# Mutating an antibody Fv against an inhibitor I9 domain-containing protein

The target is an inhibitor I9 domain-containing protein from Dinoroseobacter.

Target sequence: MDTTLKVHIGLKPQAAQTLKALPSEARDAWVEKHIHAHPVTFETFETYGFLSCTLDRADMLSTVKAAPEVDWVEIDRKMSAI

Starting heavy (HC) and light (LC) chains, each numbered sequentially: VH: QVQLVQSGAEVKKPGASVKVSCKASGYTFTPPYMNWVRQAPGQGLEWMGNIYYLEGDTNYNEKFKNRVTMTRDTSTSTVYMELSSLRSEDTAVYYCARPAYIDGDYWGQGTLVTVSS VL: DIVMTQSPDSLAVSLGERATINCKSSQSIYYPSLGQNMLTWYQQKPGQPPKLLIYWASTRASGVPDRFSGSGSGTDFTLTISSLQAEDVAVYYCQNEGKLPFTFGGGTKVEIK

Predicted complex (target, then binder):
Amino acid sequence: MDTTLKVHIGLKPQAAQTLKALPSEARDAWVEKHIHAHPVTFETFETYGFLSCTLDRADMLSTVKAAPEVDWVEIDRKMSAI
Amino acid sequence: QVQLVQSGAEVKKPGASVKVSCKASGYTFTPPYMNWVRQAPGQGLEWMGNIYYLEGDTNYNEKFKNRVTMTRDTSTSTVYMELSSLRSEDTAVYYCARPAYIDGDYWGQGTLVTVSS
Amino acid sequence: DIVMTQSPDSLAVSLGERATINCKSSQSIYYPSLGQNMLTWYQQKPGQPPKLLIYWASTRASGVPDRFSGSGSGTDFTLTISSLQAEDVAVYYCQNEGKLPFTFGGGTKVEIK
């Protein structure tokens, strides 16, 4: 019930370019506003091009998937609470 | 839209090894987990194992544990499945597949491996 | 290992009638941190990869017609096709995605009677 869900989120190319161009301190707010997810790190974005985030609840998955900036969402079962 | 593209069909003799590749095509794609599933002609689906792409950790079906190796190349968004000591019963279509969660399924097109004398 | 048992092995159903496929796991496949039973249903037609129908036991995948529904919990699960159509002729598989190894059921071939 209190368990956060760890996800990886692929962005559409234009959204990825927009995020990459933002100053580091503005990235968290952009992701929360447009993607509806809480960034854990931007290392995966810098290295592999996808976001690593948490969701407060599993039912947020449909909201994230529906965001126009989002290409794909995947649950990270290894790092999600067991 | 991300797609999984597998290497081409292979013909092998008993005792050989085969290495099948599965490359993500699309923007910036690196799945956390990739499953490998096989299907012998006229038979059902058989889960072989998976790999956690980011760290390379694997989980193998015990049936294949001593003959299967799954690896990944993070620079090319590619995962590999190698099956050694091939037998005729290893003749099958081999699939890579992402977990079935939110974005629907992502299955590769399949790779036919034929093991015959 | 978790054994996934599908029944029946084959099923003939008249066009427009209900098809019911059962899948039983030898252990619970409930994943507490997601609050979901990790039971997945696939449809497979000859020469094609499997296609996702249902995940988390009862959640219909995007683009899957409303006539497909999944139900069940614990160890007993059901796929229902409420009004069989010609394009539904296929083999259907359940899969455990809750506990390693992620085994499949043996499949159920659905045909038109």

All structures and binding outcomes here are computational predictions, and none has been measured.

## Round 1: HC T30->V and R98->Y

HC T30 in CDR-H1 grazes target F50 and W72, and HC R98 in CDR-H3 forms a salt bridge with target E74. Predicted affinity decreases, so the starting sequence remains the working design. The variant has no reliable pose, but losing the charge that pairs with E74 is a plausible cause.

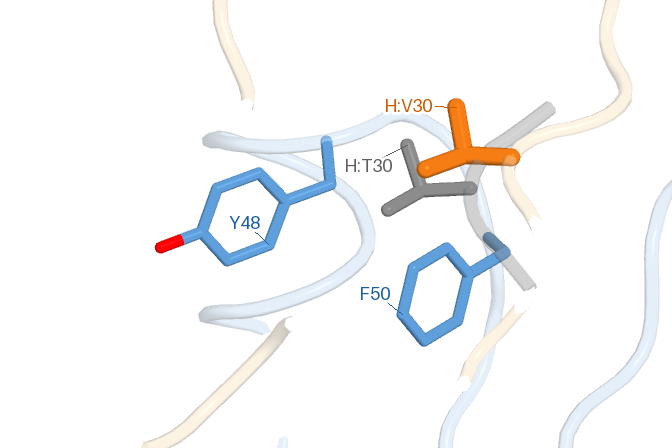
HC T30->V near target Y48 and F50, with the old side chain gray, the new one orange and target residues blue. Each close-up shows one of several predicted models, with close polar atoms joined by dashes; the description keeps to bonds found in a majority of the models.

## Round 2: HC Y52->W and R98->L, LC F102->H

HC Y52 in CDR-H2 hydrogen-bonds to target D76 and lies against K78, HC R98 pairs with target E74, and LC F102 in CDR-L3 skims target R77. The modelled interaction gets much weaker. No dependable pose emerges, though removing the arginine may again contribute.

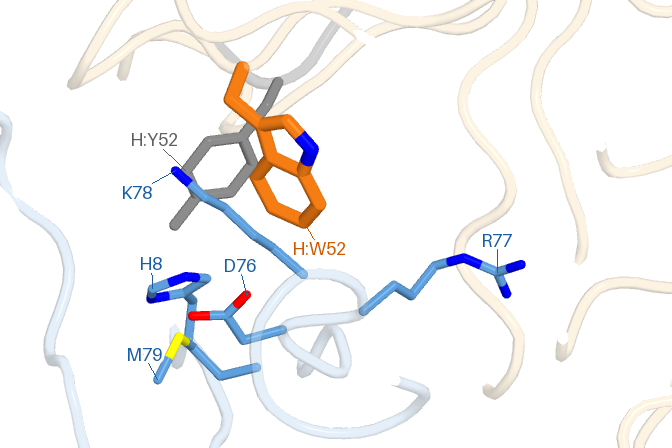
HC Y52->W beside target D76, R77 and K78.

## Round 3: HC T30->L, LC S33->K

HC T30 lightly touches target F50 and W72, while LC S33 in CDR-L1 contacts target T3, I82 and the A81 backbone. The pair is predicted to improve binding and is kept. The lysine forms a salt bridge with target D2 and a hydrogen bond to the T4 backbone, and the leucine only brushes F50. The new polar contacts may help, but neither mutation is tested alone.

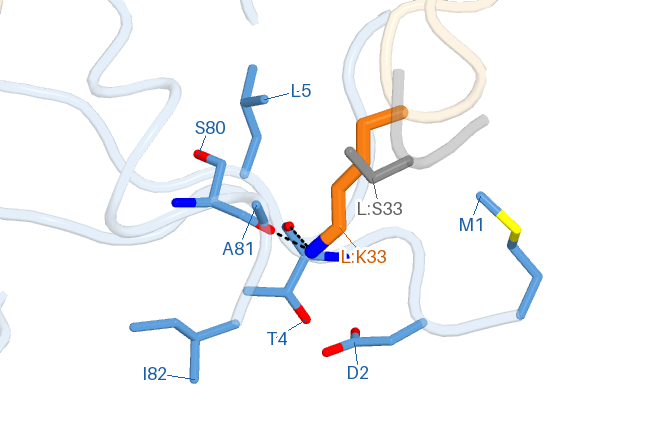
LC S33->K near target D2, T4, A81 and I82.

## Round 4: HC L30->Y, Y33->R and L54->Y

HC L30 grazes target F50, HC L54 rests on it, and HC Y33 lies against target K78. Predicted affinity decreases sharply. The complex cannot be modelled with confidence, but arginine might be repelled by target R77 and K78, and the tyrosines might crowd F50.

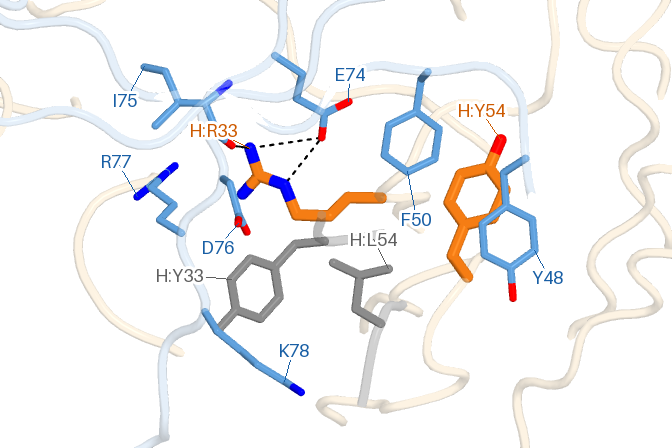
HC Y33->R and L54->Y with target Y48, F50, R77 and K78.

## Round 5: HC P32->N, Y52->L and Y101->H

HC P32 touches target H8 and E74, HC Y52 engages target D76 and K78, and HC Y101 contacts target E74 and I75. Predicted binding is essentially unchanged, and the working design stands. The asparagine hydrogen-bonds to E74, and HC P31 settles against target H8, F50 and W72. These gains may offset the lack of steady contact from the leucine and histidine.

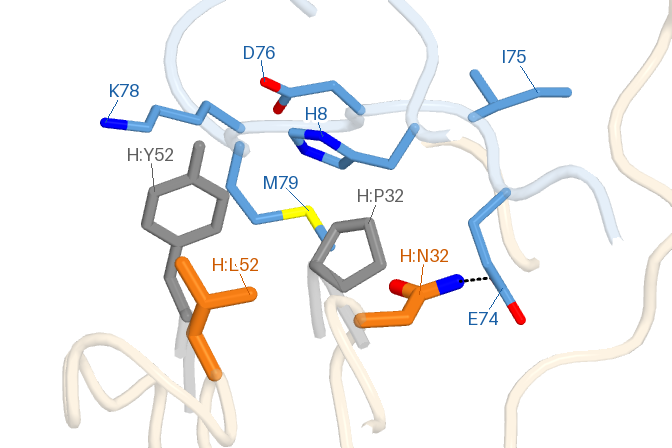
HC P32->N and Y52->L near target H8, E74, D76 and K78.

## Round 6: HC D57->E and Y101->N, LC Y31->W

HC D57 pairs with target K78, HC Y101 contacts target E74 and I75, and LC Y31 leans on target R77. The modelled interaction gets stronger, and all three mutations carry forward. Glutamate preserves the salt bridge, while asparagine only skims target V73 and E74. The larger tryptophan ring spans target L5, I75 and R77, plausibly burying more nonpolar surface, although its contribution is not isolated.

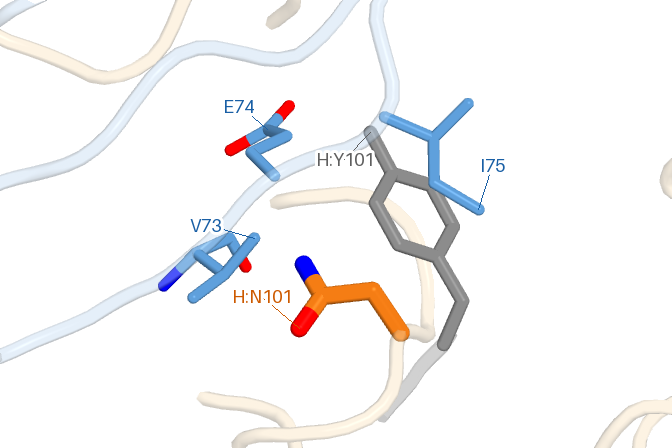
HC Y101->N beside target V73, E74 and I75.

## Round 7: HC P32->A

HC P32 in CDR-H1 sits against the target strand residues H8 and E74. Predicted affinity increases, and alanine joins the working design. It retains the E74 contact, and HC L30 now rests on target F50, but hydrogen bonds to target D76 and T4 disappear elsewhere. The contacts do not clearly explain the gain; removing proline may let the loop adjust.

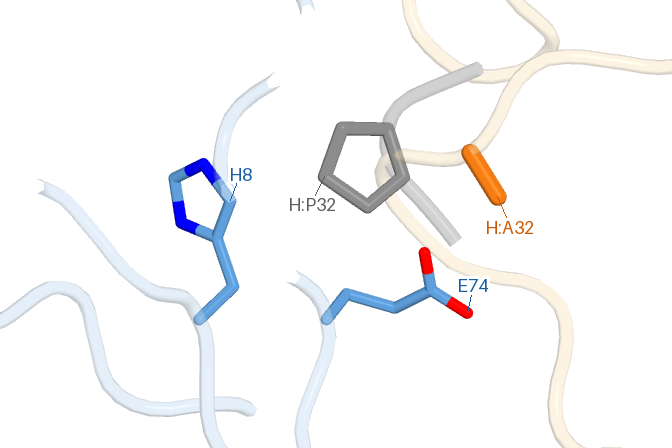
HC P32->A with target H8 and E74.

## Round 8: HC E55->D and P99->W, LC K33->S

HC E55 and LC K33 form salt bridges with target K78 and D2, respectively, and HC P99 just reaches target R77. Together the mutations are predicted to improve binding, and they are adopted. Aspartate keeps the K78 bridge, tryptophan lies against R77, and the restored serine meets target L5. HC N101 gains a hydrogen bond to the target V73 backbone. An aromatic ring suits arginine's flat, charged group, which may help outweigh the lost D2 bridge.

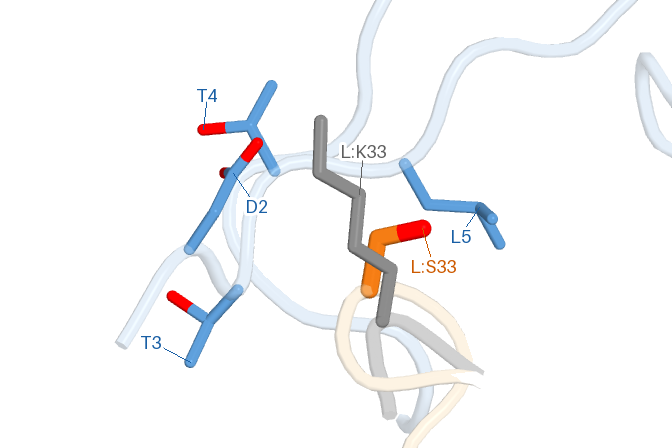
LC K33->S near target D2, T3, T4 and L5.

## Round 9: HC A100->Y, LC M38->L

The HC A100 backbone hydrogen-bonds to target R77, which LC M38 touches only lightly. The modelled interaction gets weaker. Both new residues merely graze R77, and the backbone bond and HC W99 packing are lost. Tyrosine's bulk may disturb CDR-H3 more than a new salt bridge from LC E97 to R77 can repay.

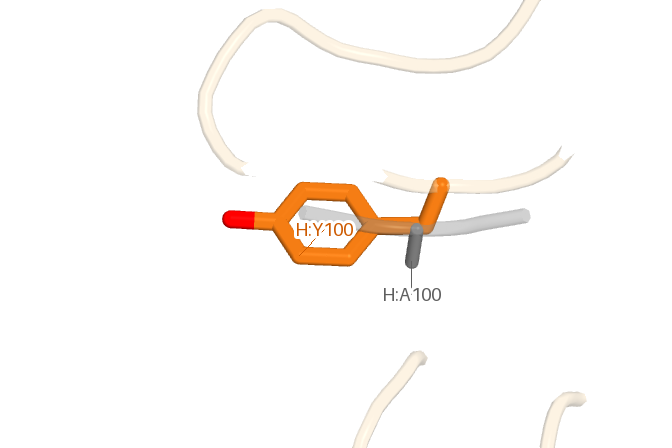
HC A100->Y, with no target residue close enough to be drawn.

## Round 10: HC L30->P and E57->Q, LC S33->R

HC L30 rests on target Y48 and F50, HC E57 pairs with target K78, and LC S33 touches target L5. This set is predicted to impair binding severely. Proline contacts target W72 instead, and neutral glutamine gives up the K78 bridge. These losses probably outweigh the arginine's new bridge to target D2.

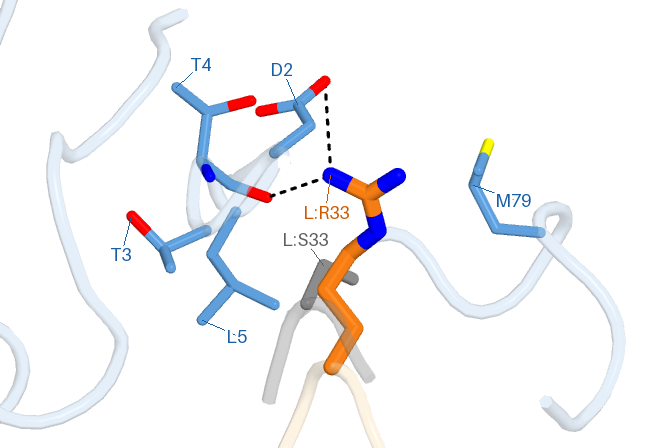
LC S33->R near target D2, T3, T4 and L5.

## Round 11: HC R98->L

HC R98 supplies the salt bridge to target E74. With leucine in its place, predicted affinity decreases. Leucine makes no lasting target contact, and HC W99 and A100 both release target R77. The arginine therefore appears to position CDR-H3 as well as match a target charge.

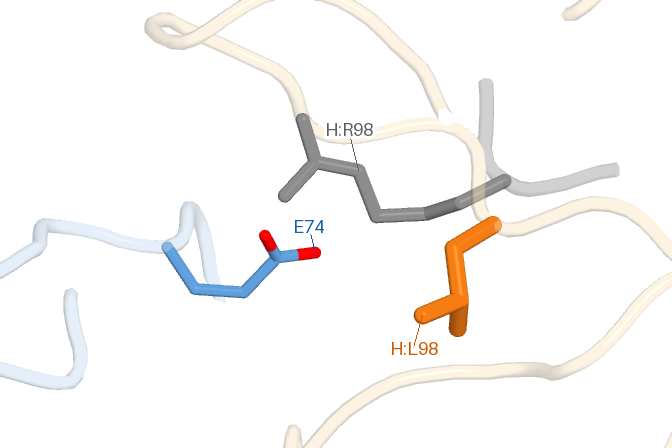
HC R98->L beside target E74.

## Round 12: HC Y33->F and N101->I, LC S33->D

HC Y33 lies against target R77 and K78, HC N101 hydrogen-bonds to the target V73 backbone, and LC S33 contacts target L5. The result is a weaker modelled interaction. Phenylalanine preserves the packing, aspartate shifts to target T3, and isoleucine finds no steady partner. Loss of the V73 bond and of the HC W99 and A100 contacts with R77 may account for the decline.

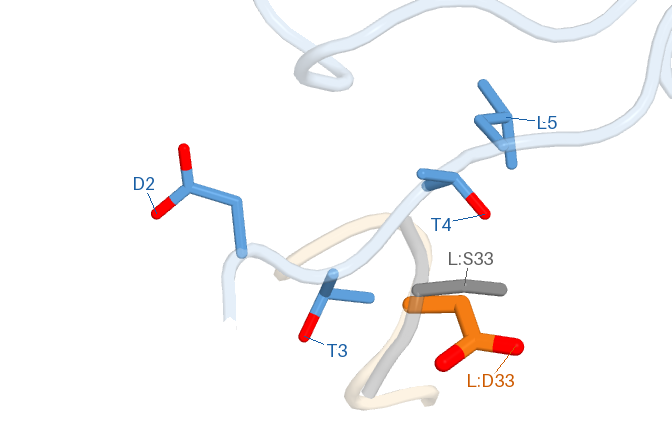
LC S33->D with target D2, T3, T4 and L5.

## Round 13: HC L54->I and I102->S, LC L34->F

HC L54, HC I102 and LC L34 sit against target Y48, L61 and L5, respectively. Predicted affinity decreases steeply. Isoleucine adds contact with target F50 and phenylalanine with target I75, while serine trades L61 packing for a hydrogen bond to target K65. LC W31 also leaves target I75 and R77. Lost packing at the target helix and around the tryptophan is a possible cause.

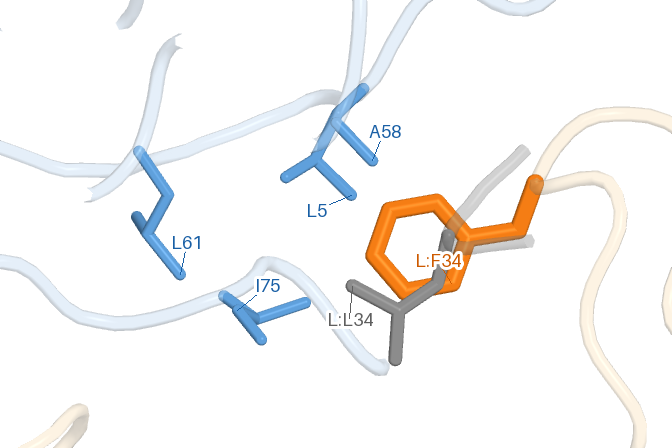
LC L34->F near target L5, A58, L61 and I75.

## Round 14: HC Y52->D, E57->K and R98->N

HC Y52 rests against target K78, HC E57 pairs with the same lysine, and HC R98 pairs with target E74. The modelled interaction gets far weaker, and no trustworthy pose is found. The likely problem is that both charge pairs are removed and a positive charge is placed near K78.

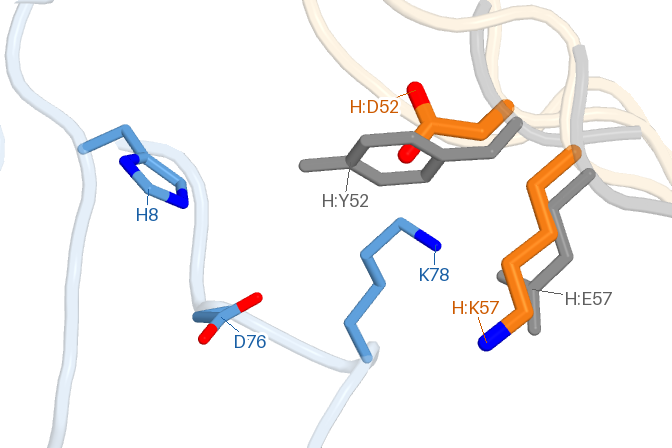
HC Y52->D and E57->K, laid onto the working design's pose, with target H8, D76 and K78.

## Round 15: HC N101->Y

HC N101 hydrogen-bonds to the backbone of target V73. Restoring the original tyrosine is predicted to impair binding. It packs against and hydrogen-bonds to target R77, while HC W99 and A100 lose their hold on that residue. The larger side chain seems to compete with its neighbours for R77.

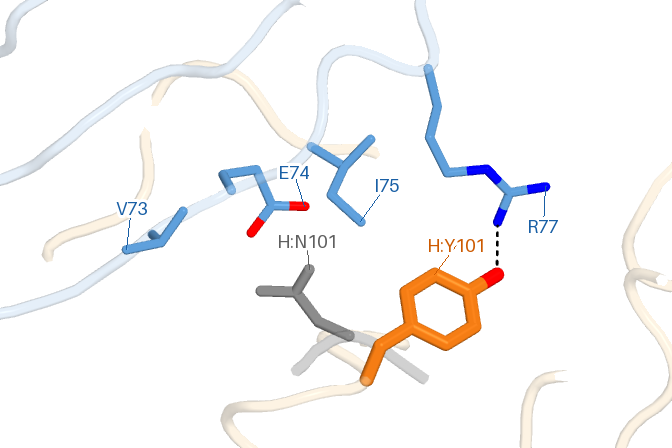
HC N101->Y beside target V73, E74, I75 and R77.

## The final design and what the target favors

The working design from round 8 is the best overall, with far higher predicted affinity than the start. It carries HC T30->L, P32->A, E55->D, D57->E, P99->W and Y101->N, plus LC Y31->W.

Final sequences: VH: QVQLVQSGAEVKKPGASVKVSCKASGYTFLPAYMNWVRQAPGQGLEWMGNIYYLDGETNYNEKFKNRVTMTRDTSTSTVYMELSSLRSEDTAVYYCARWANIDGDYWGQGTLVTVSS VL: DIVMTQSPDSLAVSLGERATINCKSSQSIYWPSLGQNMLTWYQQKPGQPPKLLIYWASTRASGVPDRFSGSGSGTDFTLTISSLQAEDVAVYYCQNEGKLPFTFGGGTKVEIK

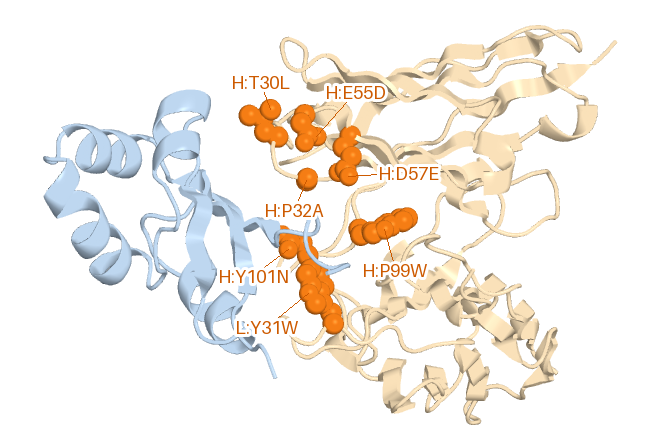
The final complex, with the target pale blue, the binder pale orange and side chains that differ from the start as orange spheres.

The predictions favor complementary charges: arginine at HC 98 for target E74, and acidic residues at HC 55 and 57 for target K78. They also favor aromatic rings around target R77 and K78, supplied by HC Y33, Y52 and W99 and LC W31. Compact residues suit the neighbouring positions, with alanine at HC 32 and 100 and asparagine at HC 101. Aliphatic side chains complete the modelled interface, with HC L30 and L54 at the target Y48/F50 patch, HC I102 on target L61 and LC L34 on target L5.

Only the preferences at HC 32, 98 and 101 rest on single mutations; the others are inferred from combinations and contacts. The predictions argue against removing the charged partners of target E74 and K78, adding bulk at HC 100 or 101, and giving up existing packing for new polar contacts at target D2 or K65.